Q: The target is a response regulator from Pedobacter, with this sequence: MKRTRAIVVDDDKLVLFIHKIMIEDCRPVWDTDYFPDGQSALDYINAQASKEINFIIFLDISMPGLNGWEMLDELEKNPFYNQMFVVLVTAFNSAEDKIKSARYKQVKAHIAKPFKTNDFNLLKSNESLAPFFENSVSTENIS

The starting antibody Fv, each chain numbered sequentially, is: VH: QVQLVQSGAEVKKPGASVKVSCKASGYTFKYPIDHWVRQAPGQGLEWMGYIFASLGTRKYNEKFRGKATMTSDTSASTAYMELSSLRSDDTAVYYCARNSPGSLTMAYWGQGTTVTVSS VL: DIVMTQSPSTLSASVGDRVTITCKASQDISDYLAWYQQKPGKAPKLLISDATSLESGVPSRFSGSGSGTEFTLTISSLQPDDFATYFCQQYYNPPNTFGQGTKLEIK

Computed backbone of the complex, before any changes:
């Protein structure tokens, strides 16, 4: 079974703090790392990426320097990009953003920032993201 | 314009308690964090904790756990800090402070409340 | 707890001097650092946020630099109004500790 890691990227430090509180309350079992910019998050992901790790990435679009769209372009170049599951987090969940995001296979969901407890219920019911929300008991796989 | 106005100076005997208020006025935003900071006479600044009322959370510096109790009345835009079982070494100026939008730093400060504990 | 160590503890300088105050964190705090100025009998005033960002209304002679564990506040040309005590503060992890302060005395 592959390990899972959560990544949160937003240049607004108050939003990062709110998201940290929400994740610690709702998903304390997640191994989560928080980044105030796209480049630092990208460097970390590229250093950690392997066939053994699935990433759920909460990604702000509007960031100075490397923005969320540019980060998606860079993630697509990673050999393990099929193990990278992106949730876009935006101030407005606009129709334009949804259209643009459709070209990116890694993008699985959109939520408005700051995300709320109810957003985790939405993400749990997303087929691609559901494995990140399972409280699996460590049991032997019998195949 | 954001202003933080604190309650007036207090003189207390050891063993008493005191409740300091901090009323915010002016432009407000959705996610204020209200901090409390202590400064003993001739000393530096000590962070005591915060209350993040919109998320229902608070965080204490462990040094002040059991000594300080932070509460909030969001309808009155007022934060409170109560100090219990006062000792002479609780004599200090107590500040409230608040973040600005998009920031975790303490951008707005109250004028301070002097609490004097003497036997 | 993250310990914030300022140096020097006291600094004497003349009007027009360039002065530098340093702040060292006991662990990597990225750019989660603020600088405050405090004059006697007054509340602290925020000068710099996020290590380098000058707050609105703060004179451009103030600047901040650093990341990780070492940070610097610089006043490029000291003015009489800059007589004060200066504090750094980290907000990377609670408790949001302050440095011990640097008293800037104008000759």
């Amino acid at each position: 079974m592959k390990r899972t890691r959560a990544i949160v990227v937003d240049d607004d430090k108050l939003v990062l703090f709110i998201h940290k509180i929400m994740i610690e309350d709702c998903r304390p079992v997640w191994d989560t790392d928080y980044f105030p910019d796209g480049q630092s998050a990208l460097d970390y992901i590229n250093a950690q990426a392997s066939k053994e790790i699935n990433f759920i990435i909460f990604l702000d679009i509007s960031m100075p320097g490397l923005n969320g769209w540019e980060m998606l372009d860079e993630l697509e170049k990673n050999p393990f990009y099929n193990q990278m599951f992106v949730v876009l987090v935006t101030a407005f969940n606009s129709a334009e953003d949804k259209i643009k995001s459709a070209r990116y296979k890694q993008v699985k969901a959109h939520i408005a920032k700051p995300f709320k407890t109810n957003d985790f219920n939405l993400l749990k019911s997303n087929e691609s993201l559901a494995p990140f929300f399972e409280n699996s008991v460590s049991t032997e796989n019998i195949s | 314009q954001v202003q933080l106005v604190q309650s007036g100076a207090e003189v207390k005997k050891p063993g008493a308690s005191v409740k300091v208020s901090c009323k915010a006025s002016g432009y407000t935003f959705k996610y204020p964090i209200d901090h409390w900071v202590r400064q003993a006479p001739g000393q530096g600044l000590e962070w005591m904790g915060y209350i993040f009322a919109s998320l229902g959370t608070r965080k204490y510096n462990e040094k002040f756990r059991g000594k300080a109790t932070m509460t909030s009345d969001t309808s009155a835009s007022t934060a409170y800090m109560e100090l219990s079982s006062l000792r002479s070494d609780d004599t200090a100026v107590y500040y409230c402070a608040r973040n600005s939008p998009g920031s975790l730093t303490m951008a707005y400060w109250g004028q301070g409340t002097t609490v004097t504990v003497s036997s | 707890d993250i310990v914030m160590t300022q140096s020097p503890s006291t600094l004497s300088a003349s009007v027009g001097d360039r002065v530098t105050i340093t702040c060292k964190a006991s662990q990597d705090i990225s750019d989660y650092l603020a600088w405050y100025q405090q004059k006697p009998g007054k509340a602290p005033k925020l000068l710099i946020s996020d290590a380098t960002s000058l707050e609105s209304g703060v004179p451009s002679r103030f600047s901040g630099s650093g990341s990780g564990t070492e940070f610097t506040l610089t006043i490029s040309s000291l003015q009489p109004d800059d007589f004060a005590t200066y504090f750094c503060q980290q907000y990377y992890n609670p408790p949001n500790t302050f440095g011990q302060g640097t008293k800037l005395e104008i000759k």

A: The structures and binding outcomes that follow, however plausible, are computed rather than measured.

Q: What does heavy Ser100Ala + heavy Ser103Gly + light Ser30Tyr do?

A: This mutant comes out ahead in the prediction and becomes the best design so far. In CDR-L1, Ser30 has no lasting contact, whereas the larger tyrosine rests against target Pro36. In CDR-H3, before and after, position 100 has no steady partner and 103 only grazes target Leu14. Heavy Thr57 also gains contact with target Ile21. Ring packing on proline may help, but no mutation can be credited alone.

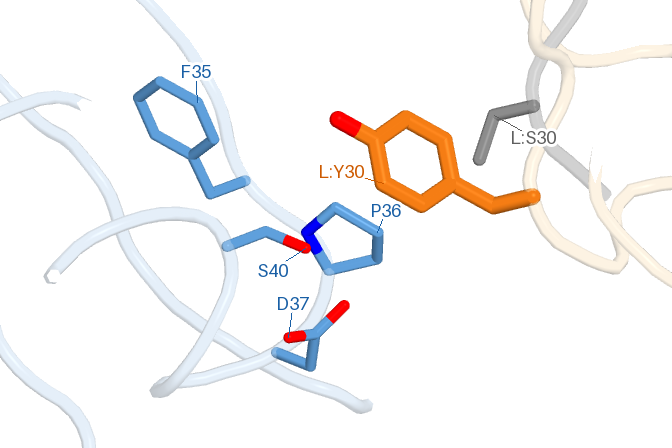
Light Ser30Tyr, with the old side chain gray, the new one orange, and target Phe35, Pro36, Asp37 and Ser40 blue. In every panel, a dashed line is a polar contact in that particular model; the text follows the consensus of the predictions, so the two can differ.

Q: What about heavy Phe52Ile + heavy Thr57Tyr + light Tyr30Ser?

A: It underperforms in silico. Phe52 in CDR-H2 sits against target Phe17, Ile18 and Ile21, a hydrophobic helix face that isoleucine merely brushes. Heavy Tyr57 keeps the Ile21 contact, but heavy Leu55 loses it, and light Ser30 gives up target Pro36. A new contact between heavy Ile33 and target Leu14 apparently cannot compensate.

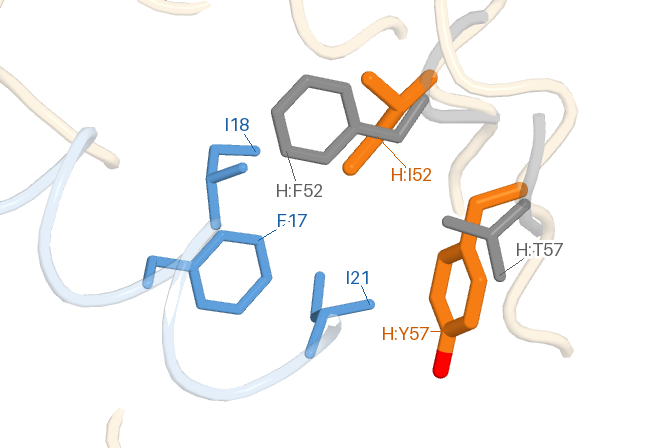
Heavy Phe52Ile + heavy Thr57Tyr near target Phe17, Ile18 and Ile21, with the old binder overlaid on the new pose.

Q: How does heavy Tyr31Phe + light Asn93His fare?

A: It comes out about level in the prediction and is not kept. Either ring at heavy 31 lies against target Leu14 and Ile18, suggesting the hydroxyl is dispensable. Histidine at light 93 preserves asparagine's hydrogen bond to target Lys20.

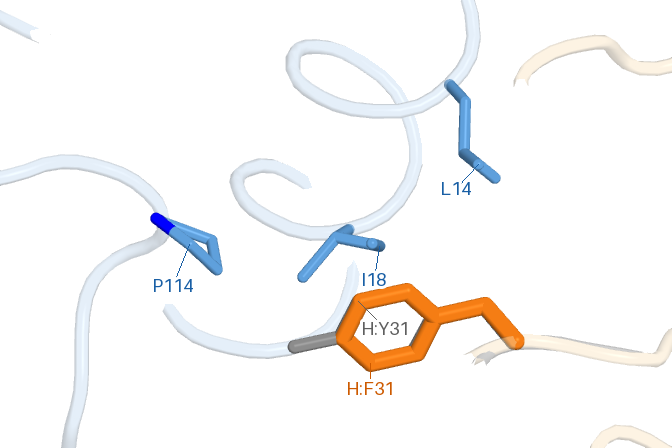
Heavy Tyr31Phe beside target Leu14, Ile18 and Pro114.

Q: And heavy Thr57Ile + light Asp31Gln?

A: The prediction puts it far behind. Beforehand, heavy Thr57 touches target Ile21 and light Asp31 forms a salt bridge with target Lys13. Neutral glutamine cannot supply that charge pairing, which may matter, but the mutant cannot be placed reliably on the target, so its contacts are unknown.

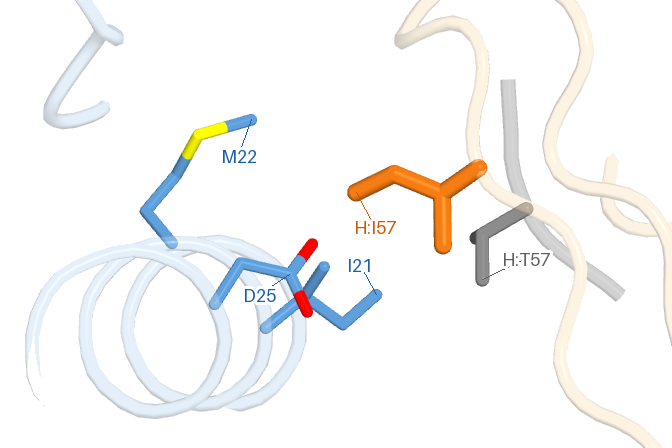
Heavy Thr57Ile with target Ile21, Met22 and Asp25.

Q: What happens with heavy Tyr50Met?

A: It roughly ties in silico, so tyrosine stays. The flexible, nonpolar methionine retains the contact with target Phe17 and adds Ile21. Light Tyr92 gains a hydrogen bond to the backbone of target Tyr34, and light Pro94 meets Phe17, yet these extra contacts bring no clear predicted benefit.

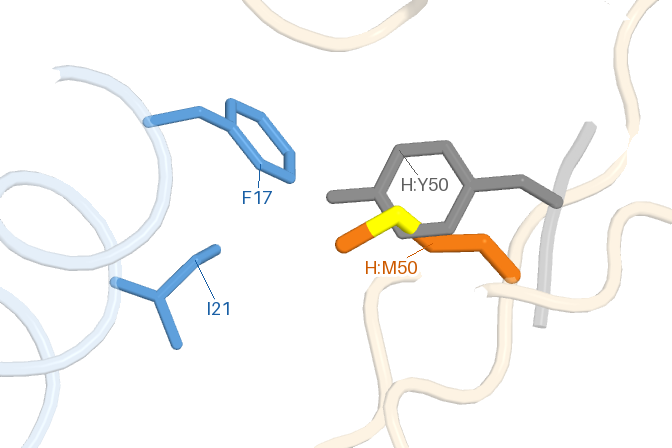
Heavy Tyr50Met next to target Phe17 and Ile21.

Q: What comes of heavy Tyr31Val + heavy Leu104Asp?

A: This pair underperforms badly in silico. Heavy Tyr31 covers target Leu14 and Ile18, while Leu104 in CDR-H3 nestles against target Lys13, Leu14 and Phe17. The mutant's modelled position is too uncertain to reveal contacts. Removing a ring and placing a charge against a hydrophobic surface could each be costly.

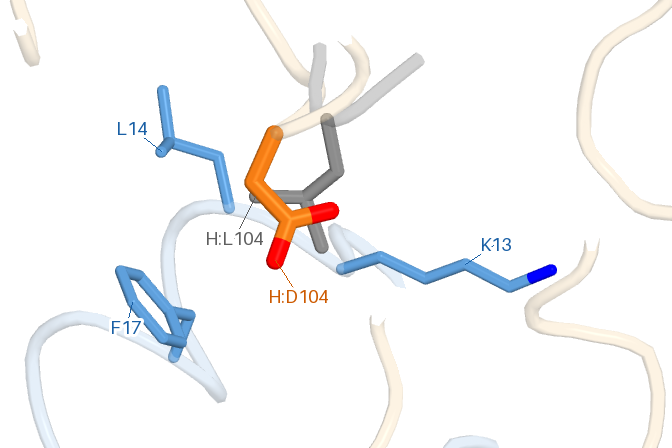
Heavy Leu104Asp with target Lys13, Leu14 and Phe17.

Q: And heavy Leu104Val?

A: It comes out behind in the prediction. Valine reaches the same target residues as leucine, but light Asp50 loses its salt bridge to target Lys13 and heavy Leu55 leaves target Ile21, though heavy Tyr50 and light Tyr92 gain contacts. The shorter side chain may change how the antibody settles on the helix.

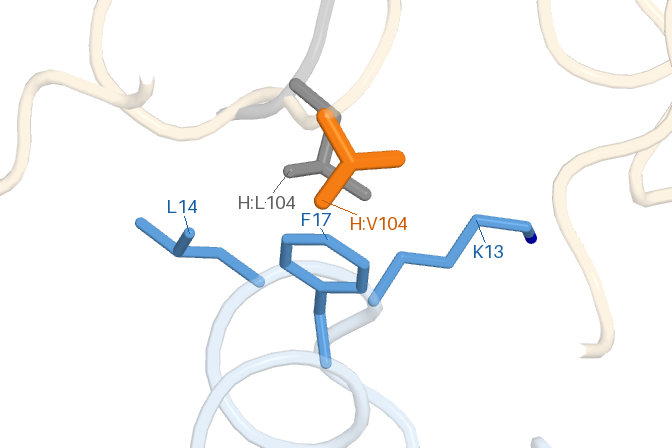
Heavy Leu104Val beside target Lys13, Leu14 and Phe17.

Q: How does heavy Gly103Ile compare?

A: It underperforms the best design so far in silico. Glycine skims target Leu14, while isoleucine finds no steady partner. That small difference hardly explains the result; perhaps a branched side chain restricts the shape of CDR-H3.

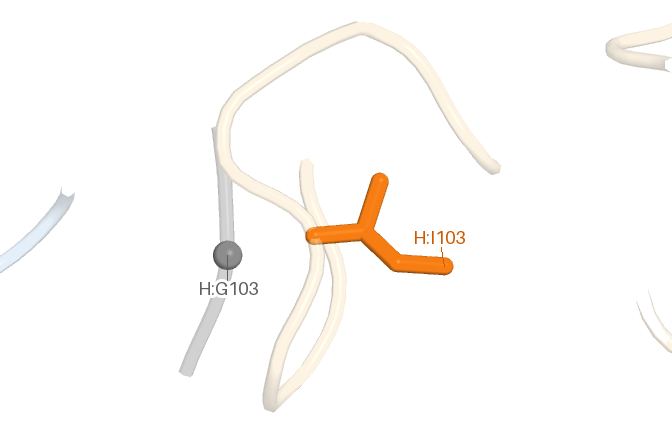
Heavy Gly103Ile, with no target residue near enough to draw.

Q: What does heavy Phe52Ile do by itself?

A: It falls far behind in the prediction. Phenylalanine spans target Phe17, Ile18 and Ile21, but isoleucine holds only Phe17. Being hydrophobic seems insufficient here, probably because it takes a broad ring to cover neighbouring turns of the helix.

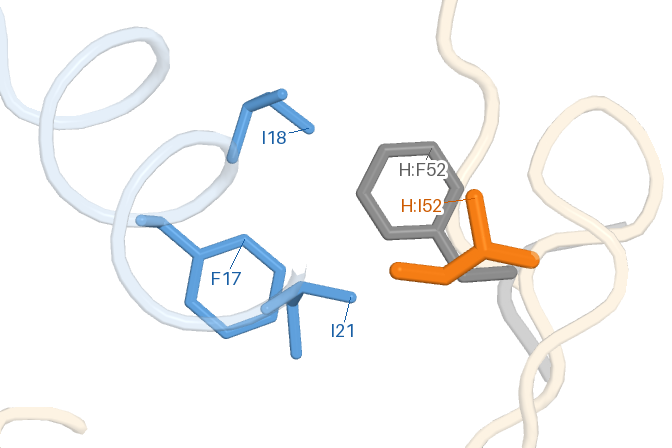
Heavy Phe52Ile facing target Phe17, Ile18 and Ile21.

Q: What about heavy Gly103Leu + light Tyr32Glu?

A: In silico, it underperforms by a wide margin. Heavy 103 still only grazes target Leu14. Light Tyr32 lies against target Lys13 and Pro36, and glutamate trades that packing for a salt bridge to Lys13. Light Tyr30 also loses Pro36, heavy Thr57 loses target Ile21, and light Asn93 loses its bond to target Lys20. The charge pair may be a poor substitute for the ring, although the leucine could share the blame.

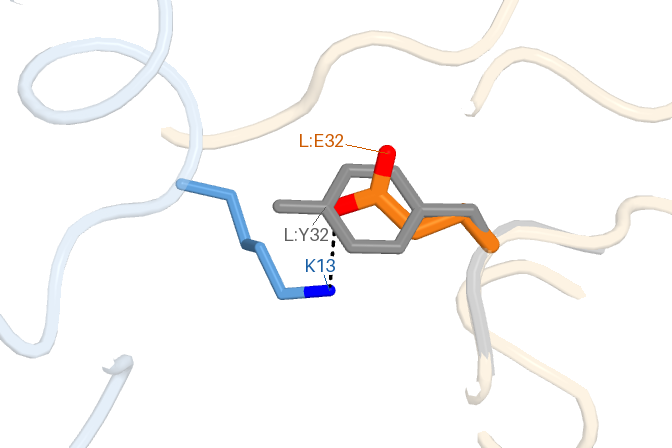
Light Tyr32Glu near target Lys13, with the old binder overlaid on the new pose.

Q: How does heavy Thr57Ser + light Pro94Asp fare?

A: It outperforms in silico, and both mutations join the best design so far. Serine touches target Ile21 as threonine does, and neither residue at light 94 has a lasting contact. Light Tyr30 gains target Ser40, while light Asn93 loses its hydrogen bond to target Lys20. These contacts leave the improvement unexplained, though replacing proline might let CDR-L3 rearrange.

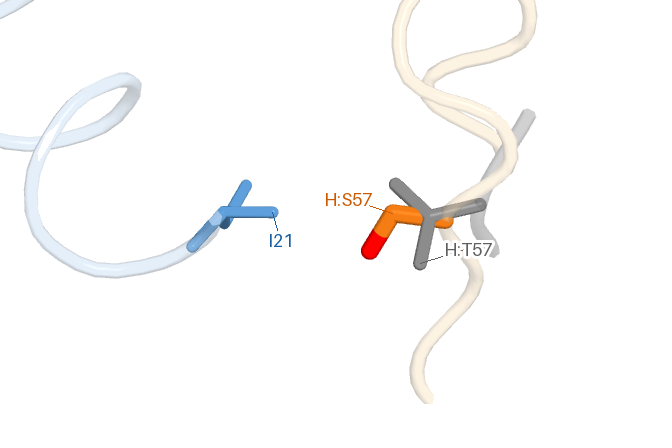
Heavy Thr57Ser beside target Ile21.

Q: And heavy Gly102Arg + heavy Gly103Asn + light Asp50Glu?

A: This mutant comes out far behind in the prediction. Like the glycines, both new heavy residues only brush target Leu14, with 102 also skimming target Asp12. In CDR-L2, Glu50 still touches target Lys13 but lacks aspartate's salt bridge. Light Tyr91 loses Lys13, and light Tyr30 loses target Ser40. The acid's length may matter, as may the flexibility of the glycines.

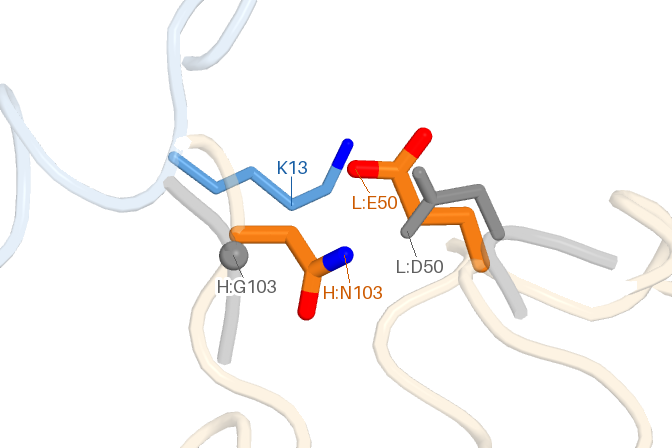
Light Asp50Glu + heavy Gly103Asn with target Lys13.

Q: What does heavy Phe52Ile do with heavy Ser57 and light Asp94 in place?

A: It again underperforms in silico. Isoleucine keeps target Phe17 but drops Ile18 and Ile21, and heavy Tyr31, heavy Leu55 and light Tyr91 each lose packing. Heavy Tyr50 reaches Ile21, heavy Ser57 hydrogen-bonds to target Asp25, and heavy Lys59 forms a salt bridge with target Glu24, but these gains seem not to replace the ring.

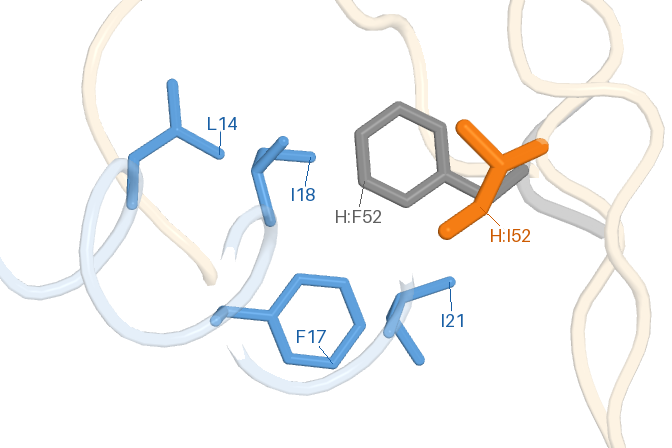
Heavy Phe52Ile among target Leu14, Phe17, Ile18 and Ile21.

Q: What happens with light Tyr92Trp?

A: The prediction puts it ahead, making it the best design so far. Tyrosine at this CDR-L3 position scarcely reaches target Tyr34, whereas tryptophan lies against target Leu16, Tyr34 and Pro36. Its larger ring system probably buries more nonpolar surface, outweighing the contact that light Tyr30 loses with target Ser40.

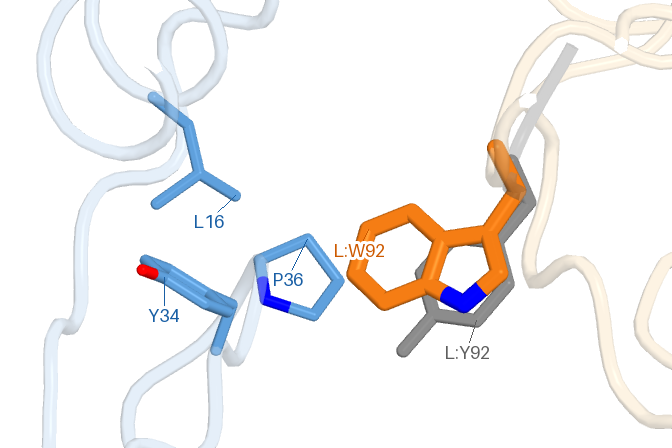
Light Tyr92Trp beside target Leu16, Tyr34 and Pro36.

Q: What about heavy Ser57Gly + light Tyr91Trp?

A: It underperforms heavily in silico. Glycine gives up serine's faint contact with target Ile21, and tryptophan loses tyrosine's packing against target Lys13. Heavy Leu55 also leaves Ile21, and the salt bridge from light Asp50 to Lys13 disappears. The bulkier ring may disturb the lysine's surroundings, but its effect cannot be separated from the glycine's.

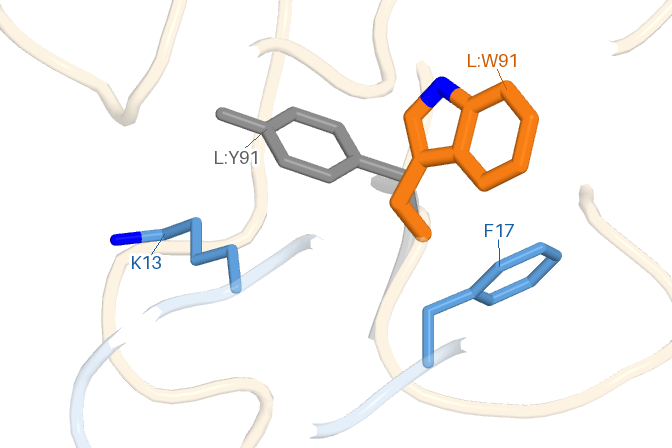
Light Tyr91Trp near target Lys13 and Phe17.

Q: Which design is best overall?

A: It combines heavy Thr57Ser + Ser100Ala + Ser103Gly with light Ser30Tyr + Tyr92Trp + Pro94Asp, and comes out far ahead of the start in the prediction, with a confidently modelled interface. Its sequence is: VH: QVQLVQSGAEVKKPGASVKVSCKASGYTFKYPIDHWVRQAPGQGLEWMGYIFASLGSRKYNEKFRGKATMTSDTSASTAYMELSSLRSDDTAVYYCARNAPGGLTMAYWGQGTTVTVSS VL: DIVMTQSPSTLSASVGDRVTITCKASQDIYDYLAWYQQKPGKAPKLLISDATSLESGVPSRFSGSGSGTEFTLTISSLQPDDFATYFCQQYWNDPNTFGQGTKLEIK

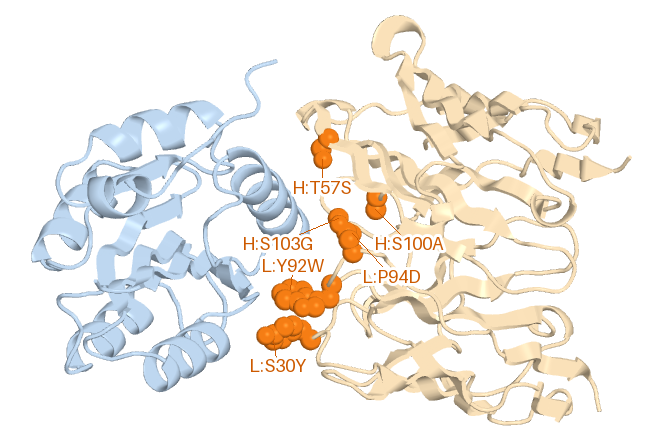
The whole final complex, with the target pale blue, the binder pale orange and side chains that differ from the start as orange spheres.

Q: What does this target want from a binder?

A: The predictions favor hydrophobic cover for target Leu14, Phe17, Ile18 and Ile21, supplied by heavy Tyr31, Ile33, Tyr50, Phe52, Leu55 and Leu104. Heavy 52 prefers its aromatic ring to isoleucine, and 104 prefers leucine to valine, while phenylalanine at 31 and methionine at 50 appear tolerated.

On the light chain, they favor surrounding target Lys13 with aspartates at 31 and 50 and tyrosines at 32 and 91. Tryptophan at light 92 suits target Leu16, Tyr34 and Pro36, with light Tyr30 also resting on that proline.

They disfavor shrinking heavy 52 or 104 and putting isoleucine at heavy 103. Less certainly, since these changes appear only in combinations, they also argue against a charge at heavy 104, other large replacements for the CDR-H3 glycines, and altering the acids and rings around target Lys13.